Substitutions in a minibinder against a clostridial protein-arginine-phosphatase

The target was a protein-arginine-phosphatase from Clostridia: MPGILFVCTGNTCRSSMAAAIAAHIKEERGLDIDIASAGLAAREGDPATPQAIQAVAAMGIDLQDHRARQVTGALVEEAGLILTMTRAHKEYLLRLYPEARGKTFTLKEYVRDGEEKPSPGEPREETGARAAAEEPPVTVDDDIPDPFGRPLEVYQATARELAELVGQALEKYSQEKK

The starting binder had 78 residues: QFSFFLEENSPSMRRARRSLRDNFEELVEYYDGGDTERVRRILERIAEETGVDIEEVIFPFFPLLRRDGYEYLRRRRQ

Modelled complex:
């Protein structure tokens, strides 16, 4: 039952909204994909923040019954794809669960990544290519900013960005399952 | 797990953790009262004073709600 696990820090803002949006879109498109969310440092049972609930309610999505939960080995193992909100989330998850490396991406990275699959034993050198993993990102374009503690309009902008990215992620993932 | 984020990374993270503990009672009171804007303003001040990114302060704040905050509140009640 491989589904998508959305991950952020507290599971009350970004990943809760992302999962609710994904559940909504998959029903609209008739996709058979299980959707879940969790936090790397969640207080179990917390509701989504009021602003997150309000932001997705404007999209016709009900987040009121969401309860935060902590990432577990079982959730990681069950997931077919893990989508984190930031690079830091990805790095922390993979330090805890290095076996998930092949199925863990930031949401932005996953949507953007049209790179060819790794070719075993046949590396192609690309001079001038951006290959350094330690190069500091000037923009941090792989990150979805944390709306925690910001006004409702920030949550609304975040929800719109998530809806676009999640829609693309679902389309990509459904094609890869074939 | 949680501890390797806070304790093994850098001196600036140690300073951030100390500042989180110094502000803990106020942070928990605002968080439980639903005033997340005040929580964030305090966390942003901590990030600025210690030189870490705001997300590196937000991340350790949440586990403190579960463990150290509960212990802190119990000690204060006595």

The site lay mostly on target loops, which offered nonpolar surface at Leu40, Ala41 and Phe148 and charges at Arg43, Asp146 and Arg150. Target helices added Arg14 and Tyr92. The binder faced them with three helices and an N-terminal loop.

All structures and effects described here came from a prediction model and may not match real binding. Each step altered the template, meaning the best design so far. Residues below belong to the binder unless marked as the target's.

The first step combined Gln1His and Phe59Ala. Gln1 had no lasting contact, while Phe59, on helix 3, rested against target Thr9, Leu40, Ala41 and Tyr92. Placed in the template, the pair shifted predicted binding very unfavorably, and no reliable bound arrangement emerged. Alanine probably left the ring's space unfilled, although the two substitutions were not separated.

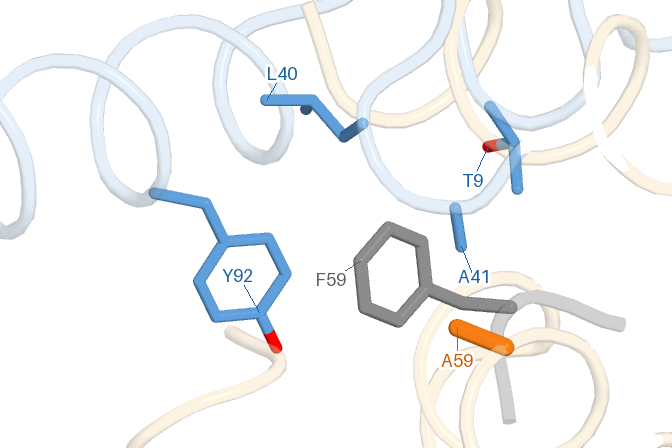
Phe59Ala laid onto the earlier pose near target Leu40, Ala41 and Tyr92, with the old side chain gray, the new one orange and target residues blue. These views use one predicted model apiece and draw its polar contacts as dashes; the discussion ignores those that don't recur across predictions.

Next came Thr36Phe on helix 2, with Ile58Arg and Phe62Met on helix 3. Thr36 had touched target Phe148, Ile58 had grazed target Asp146, and Phe62 had met target Thr9, Ala41 and Phe148. Given these substitutions, the binder was expected to bind better, and it became the template. Phe36 reached target Thr49 as well as Phe148, while Met62 kept only target Ala41. Arg58 lay against target Phe148 and formed a salt bridge with target Asp146, despite the positive target Arg14 nearby. Broader packing and the new charge pair may both have contributed.

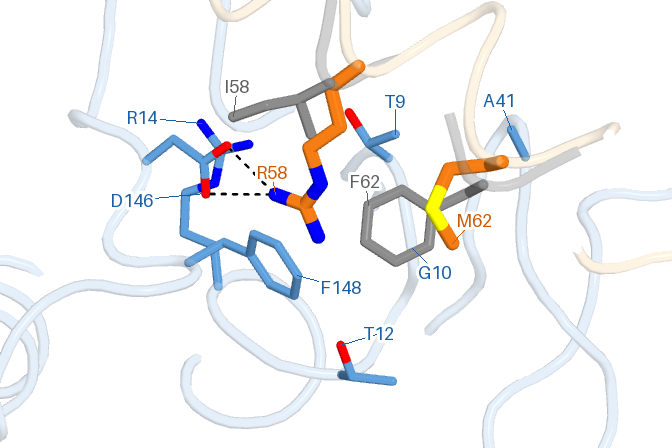
Phe62Met and Ile58Arg with target Arg14, Ala41, Asp146 and Phe148.

Phe2Leu and Phe5Gln in the loop were tried with Leu65Phe on helix 3. Phe2 had no regular partner, Phe5 leaned on target Tyr92, and Leu65 brushed target Arg43. The variant's predicted affinity decreased sharply. It could not be placed with confidence, so no contacts were available to explain the loss.

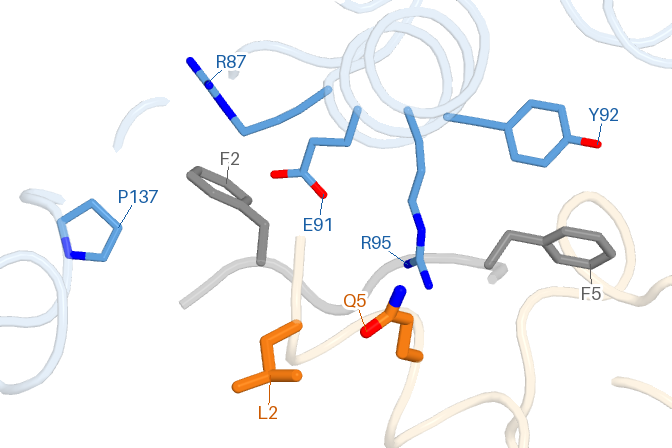
Phe5Gln and Phe2Leu laid onto the earlier pose near target Glu91, Tyr92 and Arg95.

The following step made Phe4Leu, Asp32Glu and Arg58Gly. Phe4 had touched target Tyr92, while Asp32, on helix 1, and Arg58 had formed salt bridges with target Arg43 and Asp146, respectively. When these were modeled, the complex was greatly destabilized and its geometry became uncertain. Glycine removes a side chain and tends to loosen a helix, but the loss may have depended on the combination.

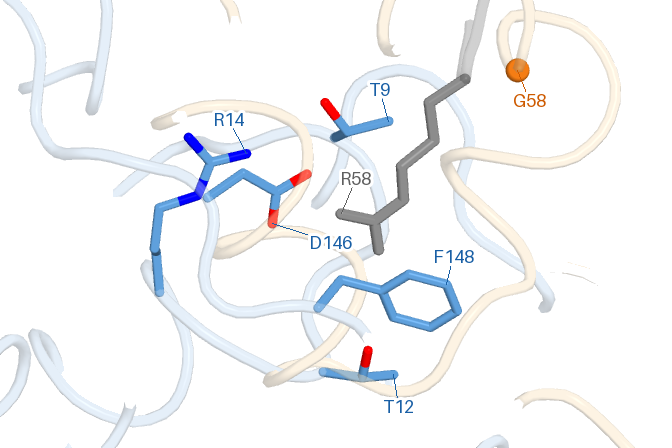
Arg58Gly laid onto the earlier pose near target Arg14, Asp146 and Phe148.

Glu55Arg, Arg58Glu and Phe59Tyr all fell on helix 3. Glu55 had paired with target Arg14 and Arg58 with target Asp146, while Phe59 had touched target Thr9, Leu40 and His89. The calculation suggested much poorer binding, with no dependable placement. Both charge reversals plausibly turned a former partner into a repelling neighbor, and tyrosine's hydroxyl may have been awkward to bury.

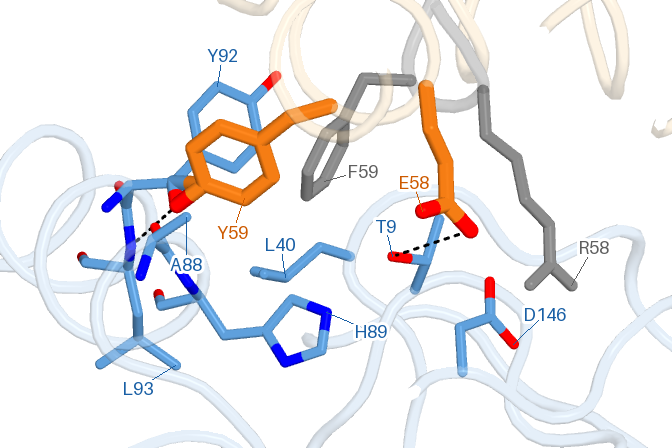
Phe59Tyr and Arg58Glu with target Leu40, His89, Tyr92 and Asp146.

Phe5Trp, Leu6Tyr and Arg58Asn followed. Phe5 had rested on target Tyr92, Leu6 had no consistent contact, and Arg58 had engaged target Asp146 and Phe148. In the template, this set shifted computed binding strongly for the worse. No trustworthy complex resulted, leaving it unclear whether the bulkier loop, the shorter residue at 58 or both were responsible.

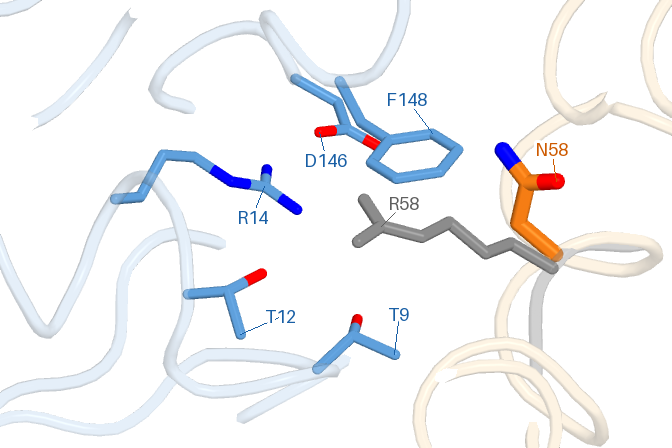
Arg58Asn laid onto the earlier pose near target Arg14, Asp146 and Phe148.

Asp32Glu was then paired with Pro63Met. Asp32 had bridged to target Arg43, and Pro63, on helix 3, had touched target Ala41. With this pair, the binder was predicted to bind better, and both were carried forward. Glu32 and Met63 kept the same partners, while Met62 moved from target Ala41 to Thr9 and Arg66 gained target Ala41. Proline lacks the backbone hydrogen used in helical hydrogen bonds, so replacing it may have steadied the helix, though glutamate's longer reach could also have helped.

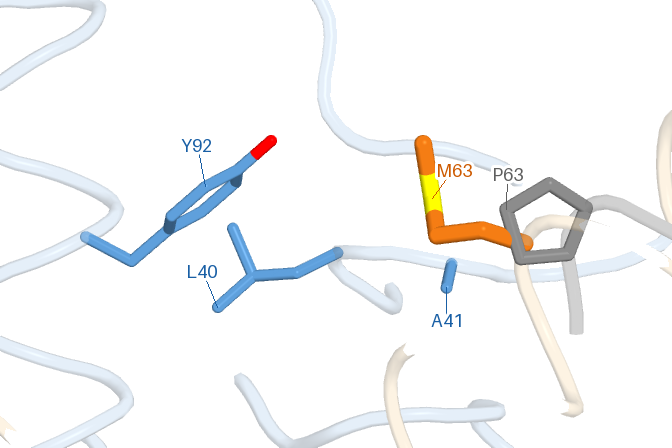
Pro63Met with target Leu40, Ala41 and Tyr92.

Phe4Met and Phe5Leu replaced two loop rings that now touched target Ala88, with Phe5 also meeting target Tyr92. The variant's computed affinity was roughly maintained, and the template stayed. Neither new residue held a contact, and Leu6 left target Arg95, suggesting that these loop contacts contributed little.

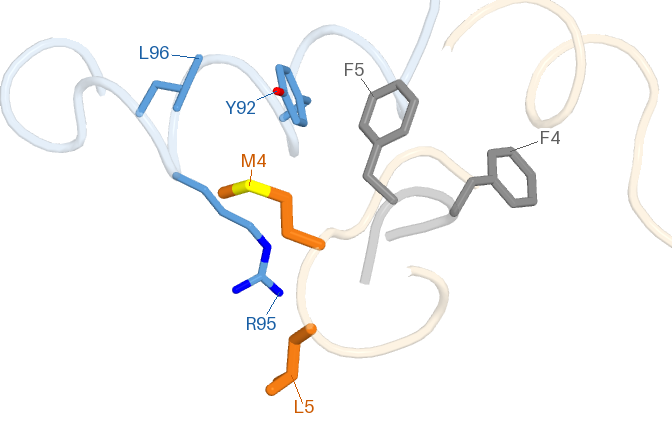
Phe5Leu and Phe4Met near target Tyr92, Arg95 and Leu96, with the old binder laid onto the new pose.

The next step joined Glu37Ala, Val39Leu and Arg66Phe. On helix 2, Glu37 had skimmed target Gly149 and Val39 had met target Phe148. Arg66, on helix 3, had hydrogen-bonded to target Gln70 and the backbone of target Ala42. The modeled complex was destabilized. Ala37 and Leu39 kept their predecessors' contacts, while Phe66 lay against target Ala42 and Arg43 without either hydrogen bond. Losing those bonds was a likely cost, although Phe36 also slipped off target Thr49.

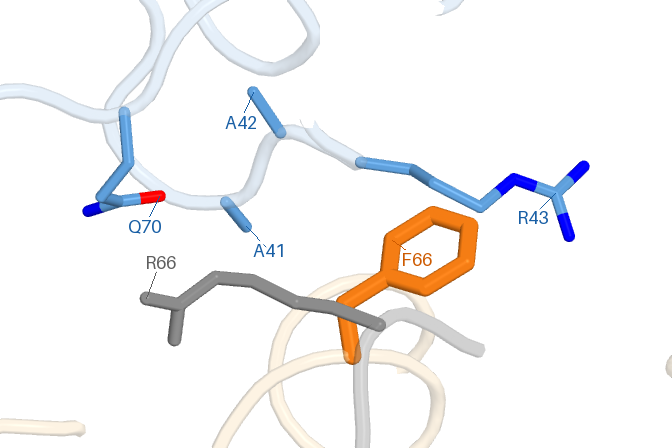
Arg66Phe with target Ala41, Ala42, Arg43 and Gln70.

Phe5Leu returned alongside Phe36His. Phe5 had touched target Ala88 and Tyr92, and Phe36 had covered target Thr49, Pro50 and Phe148. The prediction suggested essentially unchanged binding, and neither was adopted. Leu5 retained target Tyr92, and His36 retained target Thr49 and Phe148, so a more polar ring apparently served at 36.

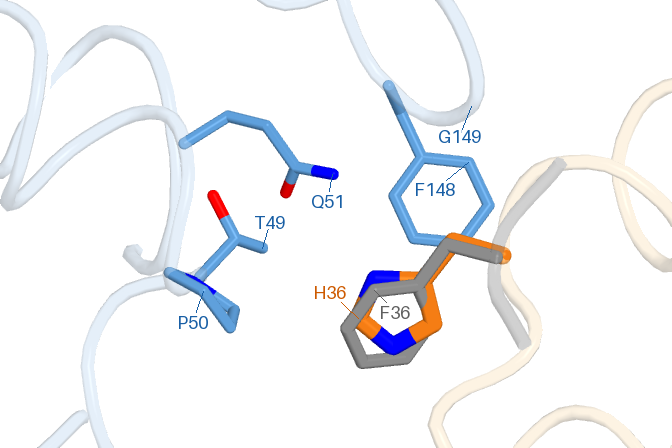
Phe36His with target Thr49, Pro50 and Phe148.

Arg40Asn, Arg58Lys and Leu65Gln came next. Arg40, on helix 2, had hydrogen-bonded to the backbone of target Asp146 and Phe148, Arg58 had paired with target Asp146, and Leu65 had met target Arg43. Placed in the template, they shifted predicted binding very unfavorably. Lys58 preserved the salt bridge and Gln65 added a hydrogen bond to target Arg43, but Asn40 touched only target Gly149. The likeliest cause was that asparagine fell short of the backbone that arginine had gripped.

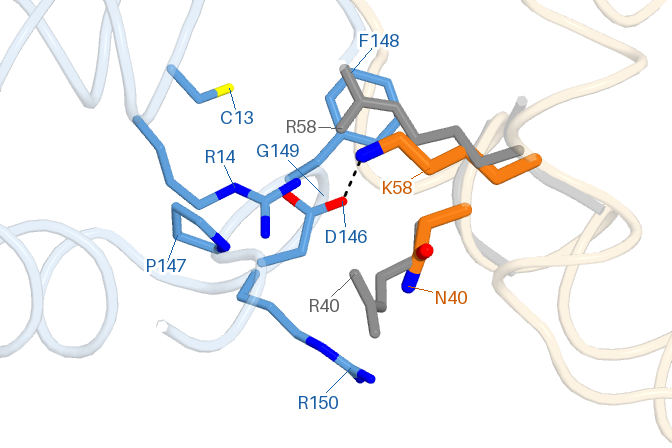
Arg58Lys and Arg40Asn with target Asp146, Phe148 and Gly149.

Leu6Glu and Arg58Gly changed one residue lying against target Arg95 and another against target Asp146 and Phe148. So altered, the binder was expected to bind about as well, and the template was retained. Neither replacement kept a lasting contact. The salt bridge from 58 therefore seemed dispensable in this template, perhaps because repulsion from target Arg14 had offset its benefit.

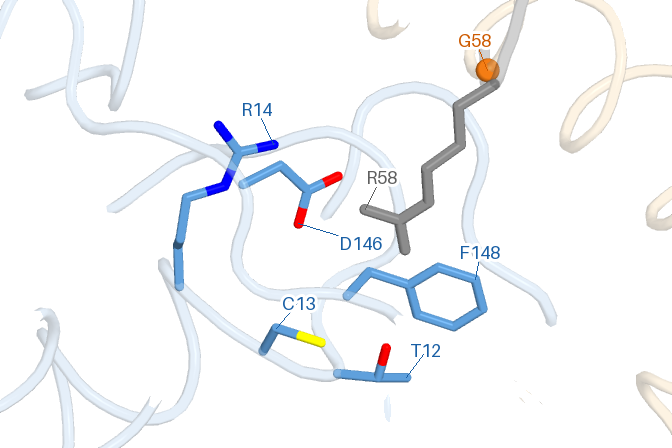
Arg58Gly with target Arg14, Asp146 and Phe148.

Arg40Glu was combined with Phe59Tyr. Arg40 had held the target backbone beside the like-charged target Arg150, and Phe59 had nestled against target Leu40, Ala41 and Tyr92. The variant's predicted affinity decreased greatly. Glu40 formed a salt bridge with target Arg150 and Tyr59 a hydrogen bond with target His89, but the backbone bonds vanished, as did the bridge from Glu55 to target Arg14. The new polar pairs apparently could not repay those losses, a reminder to check what a residue already does before matching a nearby charge.

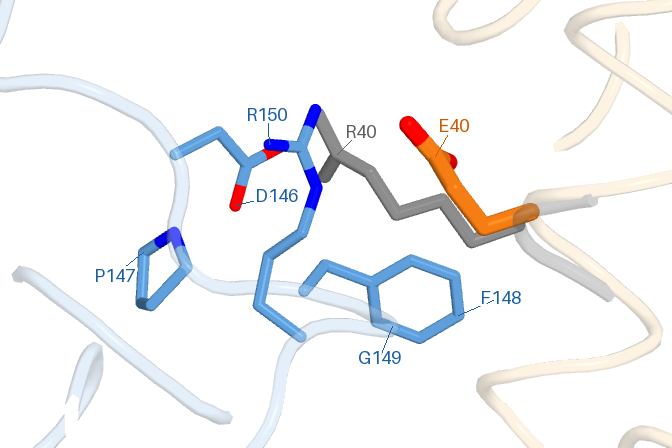
Arg40Glu with target Asp146, Phe148 and Arg150.

Glu32Gln and Glu55Asp altered the salt-bridge partners of target Arg43 and Arg14, respectively. When they were modeled, the complex was largely unaffected, and the template stood. Gln32 hydrogen-bonded to target Arg43, while the shorter Asp55 lost its bridge. Neither charge pair appeared essential, possibly because water competes well for such groups.

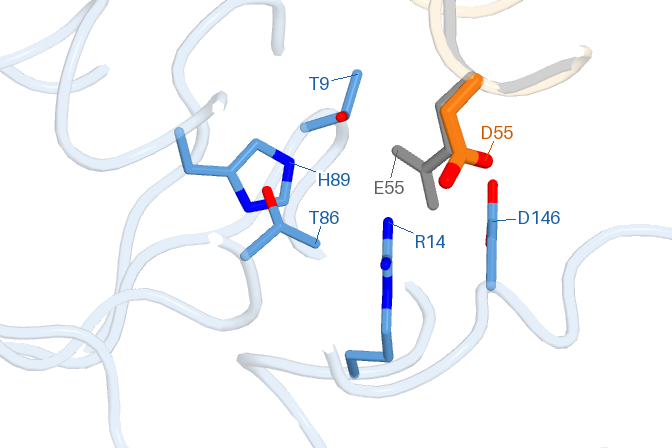
Glu55Asp with target Arg14, His89 and Asp146.

Leu6Tyr, Phe59Leu and Leu65His followed. Leu6 had touched target Arg95, Leu65 target Arg43, and Phe59 the patch around target Leu40. The calculation suggested poorer binding. Tyr6 made no regular contact, His65 stayed on target Arg43, and Leu59 met target Thr9, Leu40 and Tyr92. Leucine may have filled that patch less fully than a flat ring, though the contacts did not settle the cause.

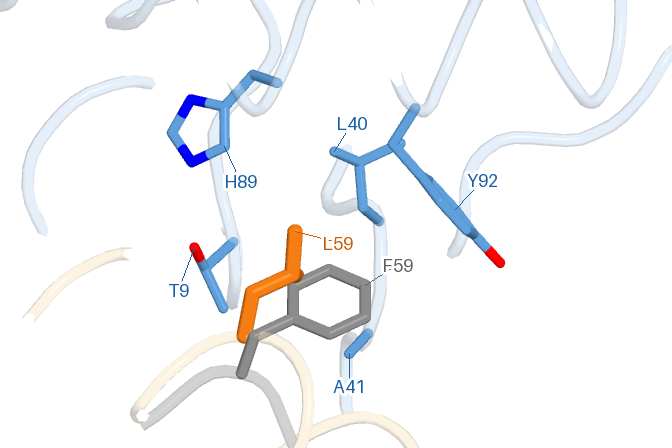
Phe59Leu with target Thr9, Leu40, Ala41 and Tyr92.

Another step made Glu37Met, Arg40Val and Arg58Lys. Glu37 had grazed target Gly149, Arg40 had bonded to the target backbone, and Arg58 had engaged target Asp146 and Phe148. In the template, these shifted computed binding unfavorably. Met37 remained peripheral and Lys58 kept its salt bridge, although Glu55 lost its own. Val40 touched target Phe148 and Gly149, but its side chain cannot donate hydrogen bonds, which again pointed to Arg40 as the probable loss.

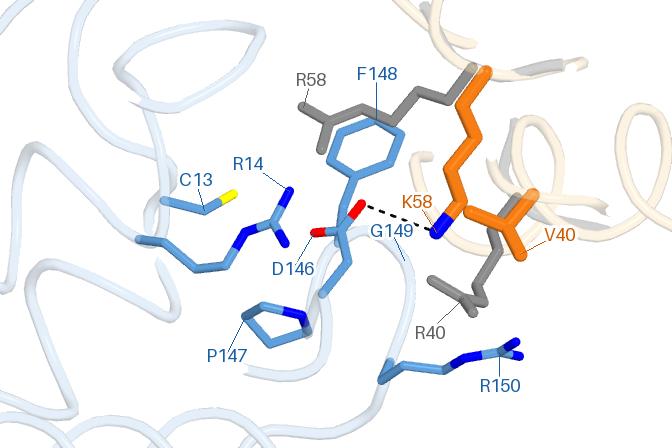
Arg40Val and Arg58Lys with target Asp146, Phe148 and Gly149.

Phe2Ser in the loop was joined by Val57Ile and Tyr70Pro on helix 3. Phe2 had only brushed target Glu91, as Tyr70 had target Arg43, and Val57 had no lasting contact. Given these substitutions, the binder was predicted to bind better, and it became the template. None of the new residues consistently touched the target, but Tyr31 gained packing against target Arg43 and Met62 against target Ala41. Any benefit was presumably indirect, since the substituted residues' own contacts did not explain it.

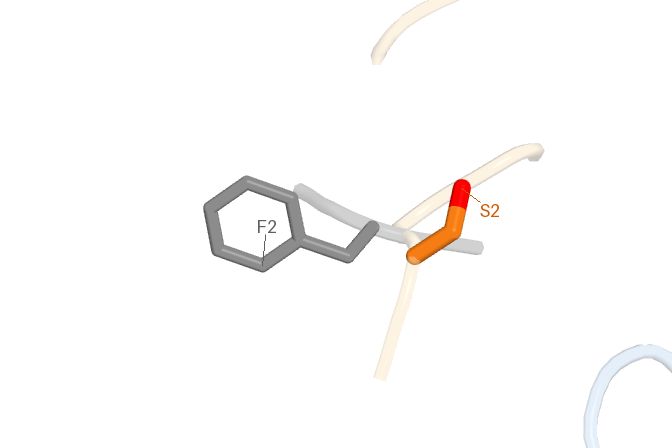
Phe2Ser, with no target residue near enough to be drawn.

Ser12Ala, Glu48Arg and Arg77Ala changed one residue in each helix, none in regular contact with the target. The variant's predicted affinity was about maintained, and the template was kept. The new side chains also stayed off the interface, and rearrangements of Glu55 and Arg58 around target Asp146 seemed to have little net effect.

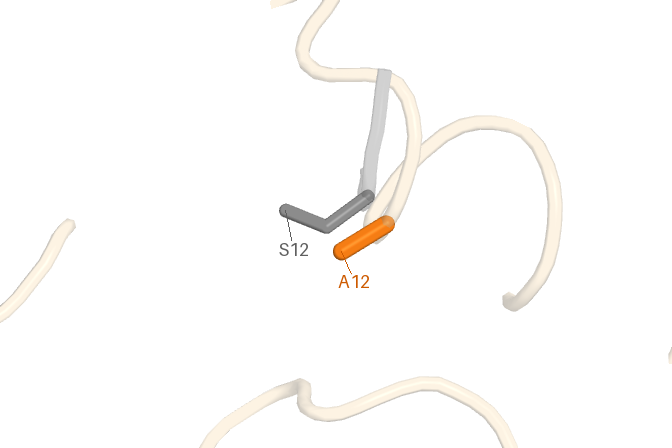
Ser12Ala, with no target residue close enough to appear.

The best design thus carried Phe2Ser, Asp32Glu, Thr36Phe, Val57Ile, Ile58Arg, Phe62Met, Pro63Met and Tyr70Pro. It was predicted to bind far better than the starting binder, with a confidently modeled interface.

Its sequence was: QSSFFLEENSPSMRRARRSLRDNFEELVEYYEGGDFERVRRILERIAEETGVDIEEIRFPFMMLLRRDGPEYLRRRRQ

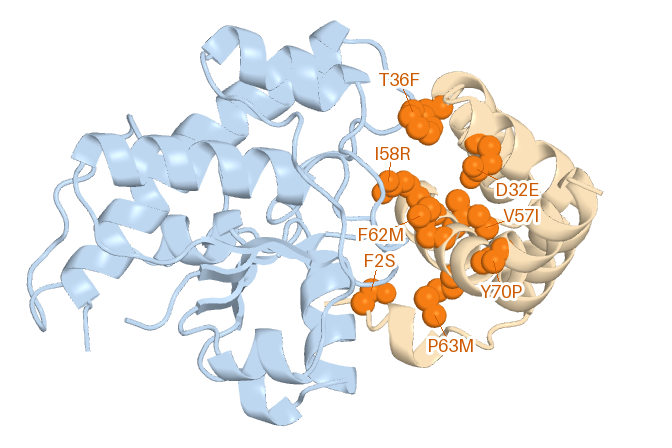
The final complex, with the target pale blue, the binder pale orange and side chains that differ from the start as orange spheres.

For this target, the predictions most consistently favored arginine at 40, bonding to the backbone of target Asp146 and Phe148, and phenylalanine at 59, against target Leu40, Ala41 and Tyr92. On thinner evidence, they favored arginine at 66, bonding to target Ala42 and Gln70. Because substitutions always came in groups, each assignment was an inference.

Around these anchors, the favored design enclosed target Phe148 with Tyr31, Val39 and a ring at 36, and set methionines at 62 and 63 against target Ala41. An acid or amide at 32 suited target Arg43, while the salt bridges from 55 and 58 and the N-terminal loop contacts could each be spared in some settings. The predictions argued against sets that shortened residue 40 or made it acidic, shrank or hydroxylated the ring at 59, removed the hydrogen-bond donors at 66, or reversed the charges at 55 and 58 together.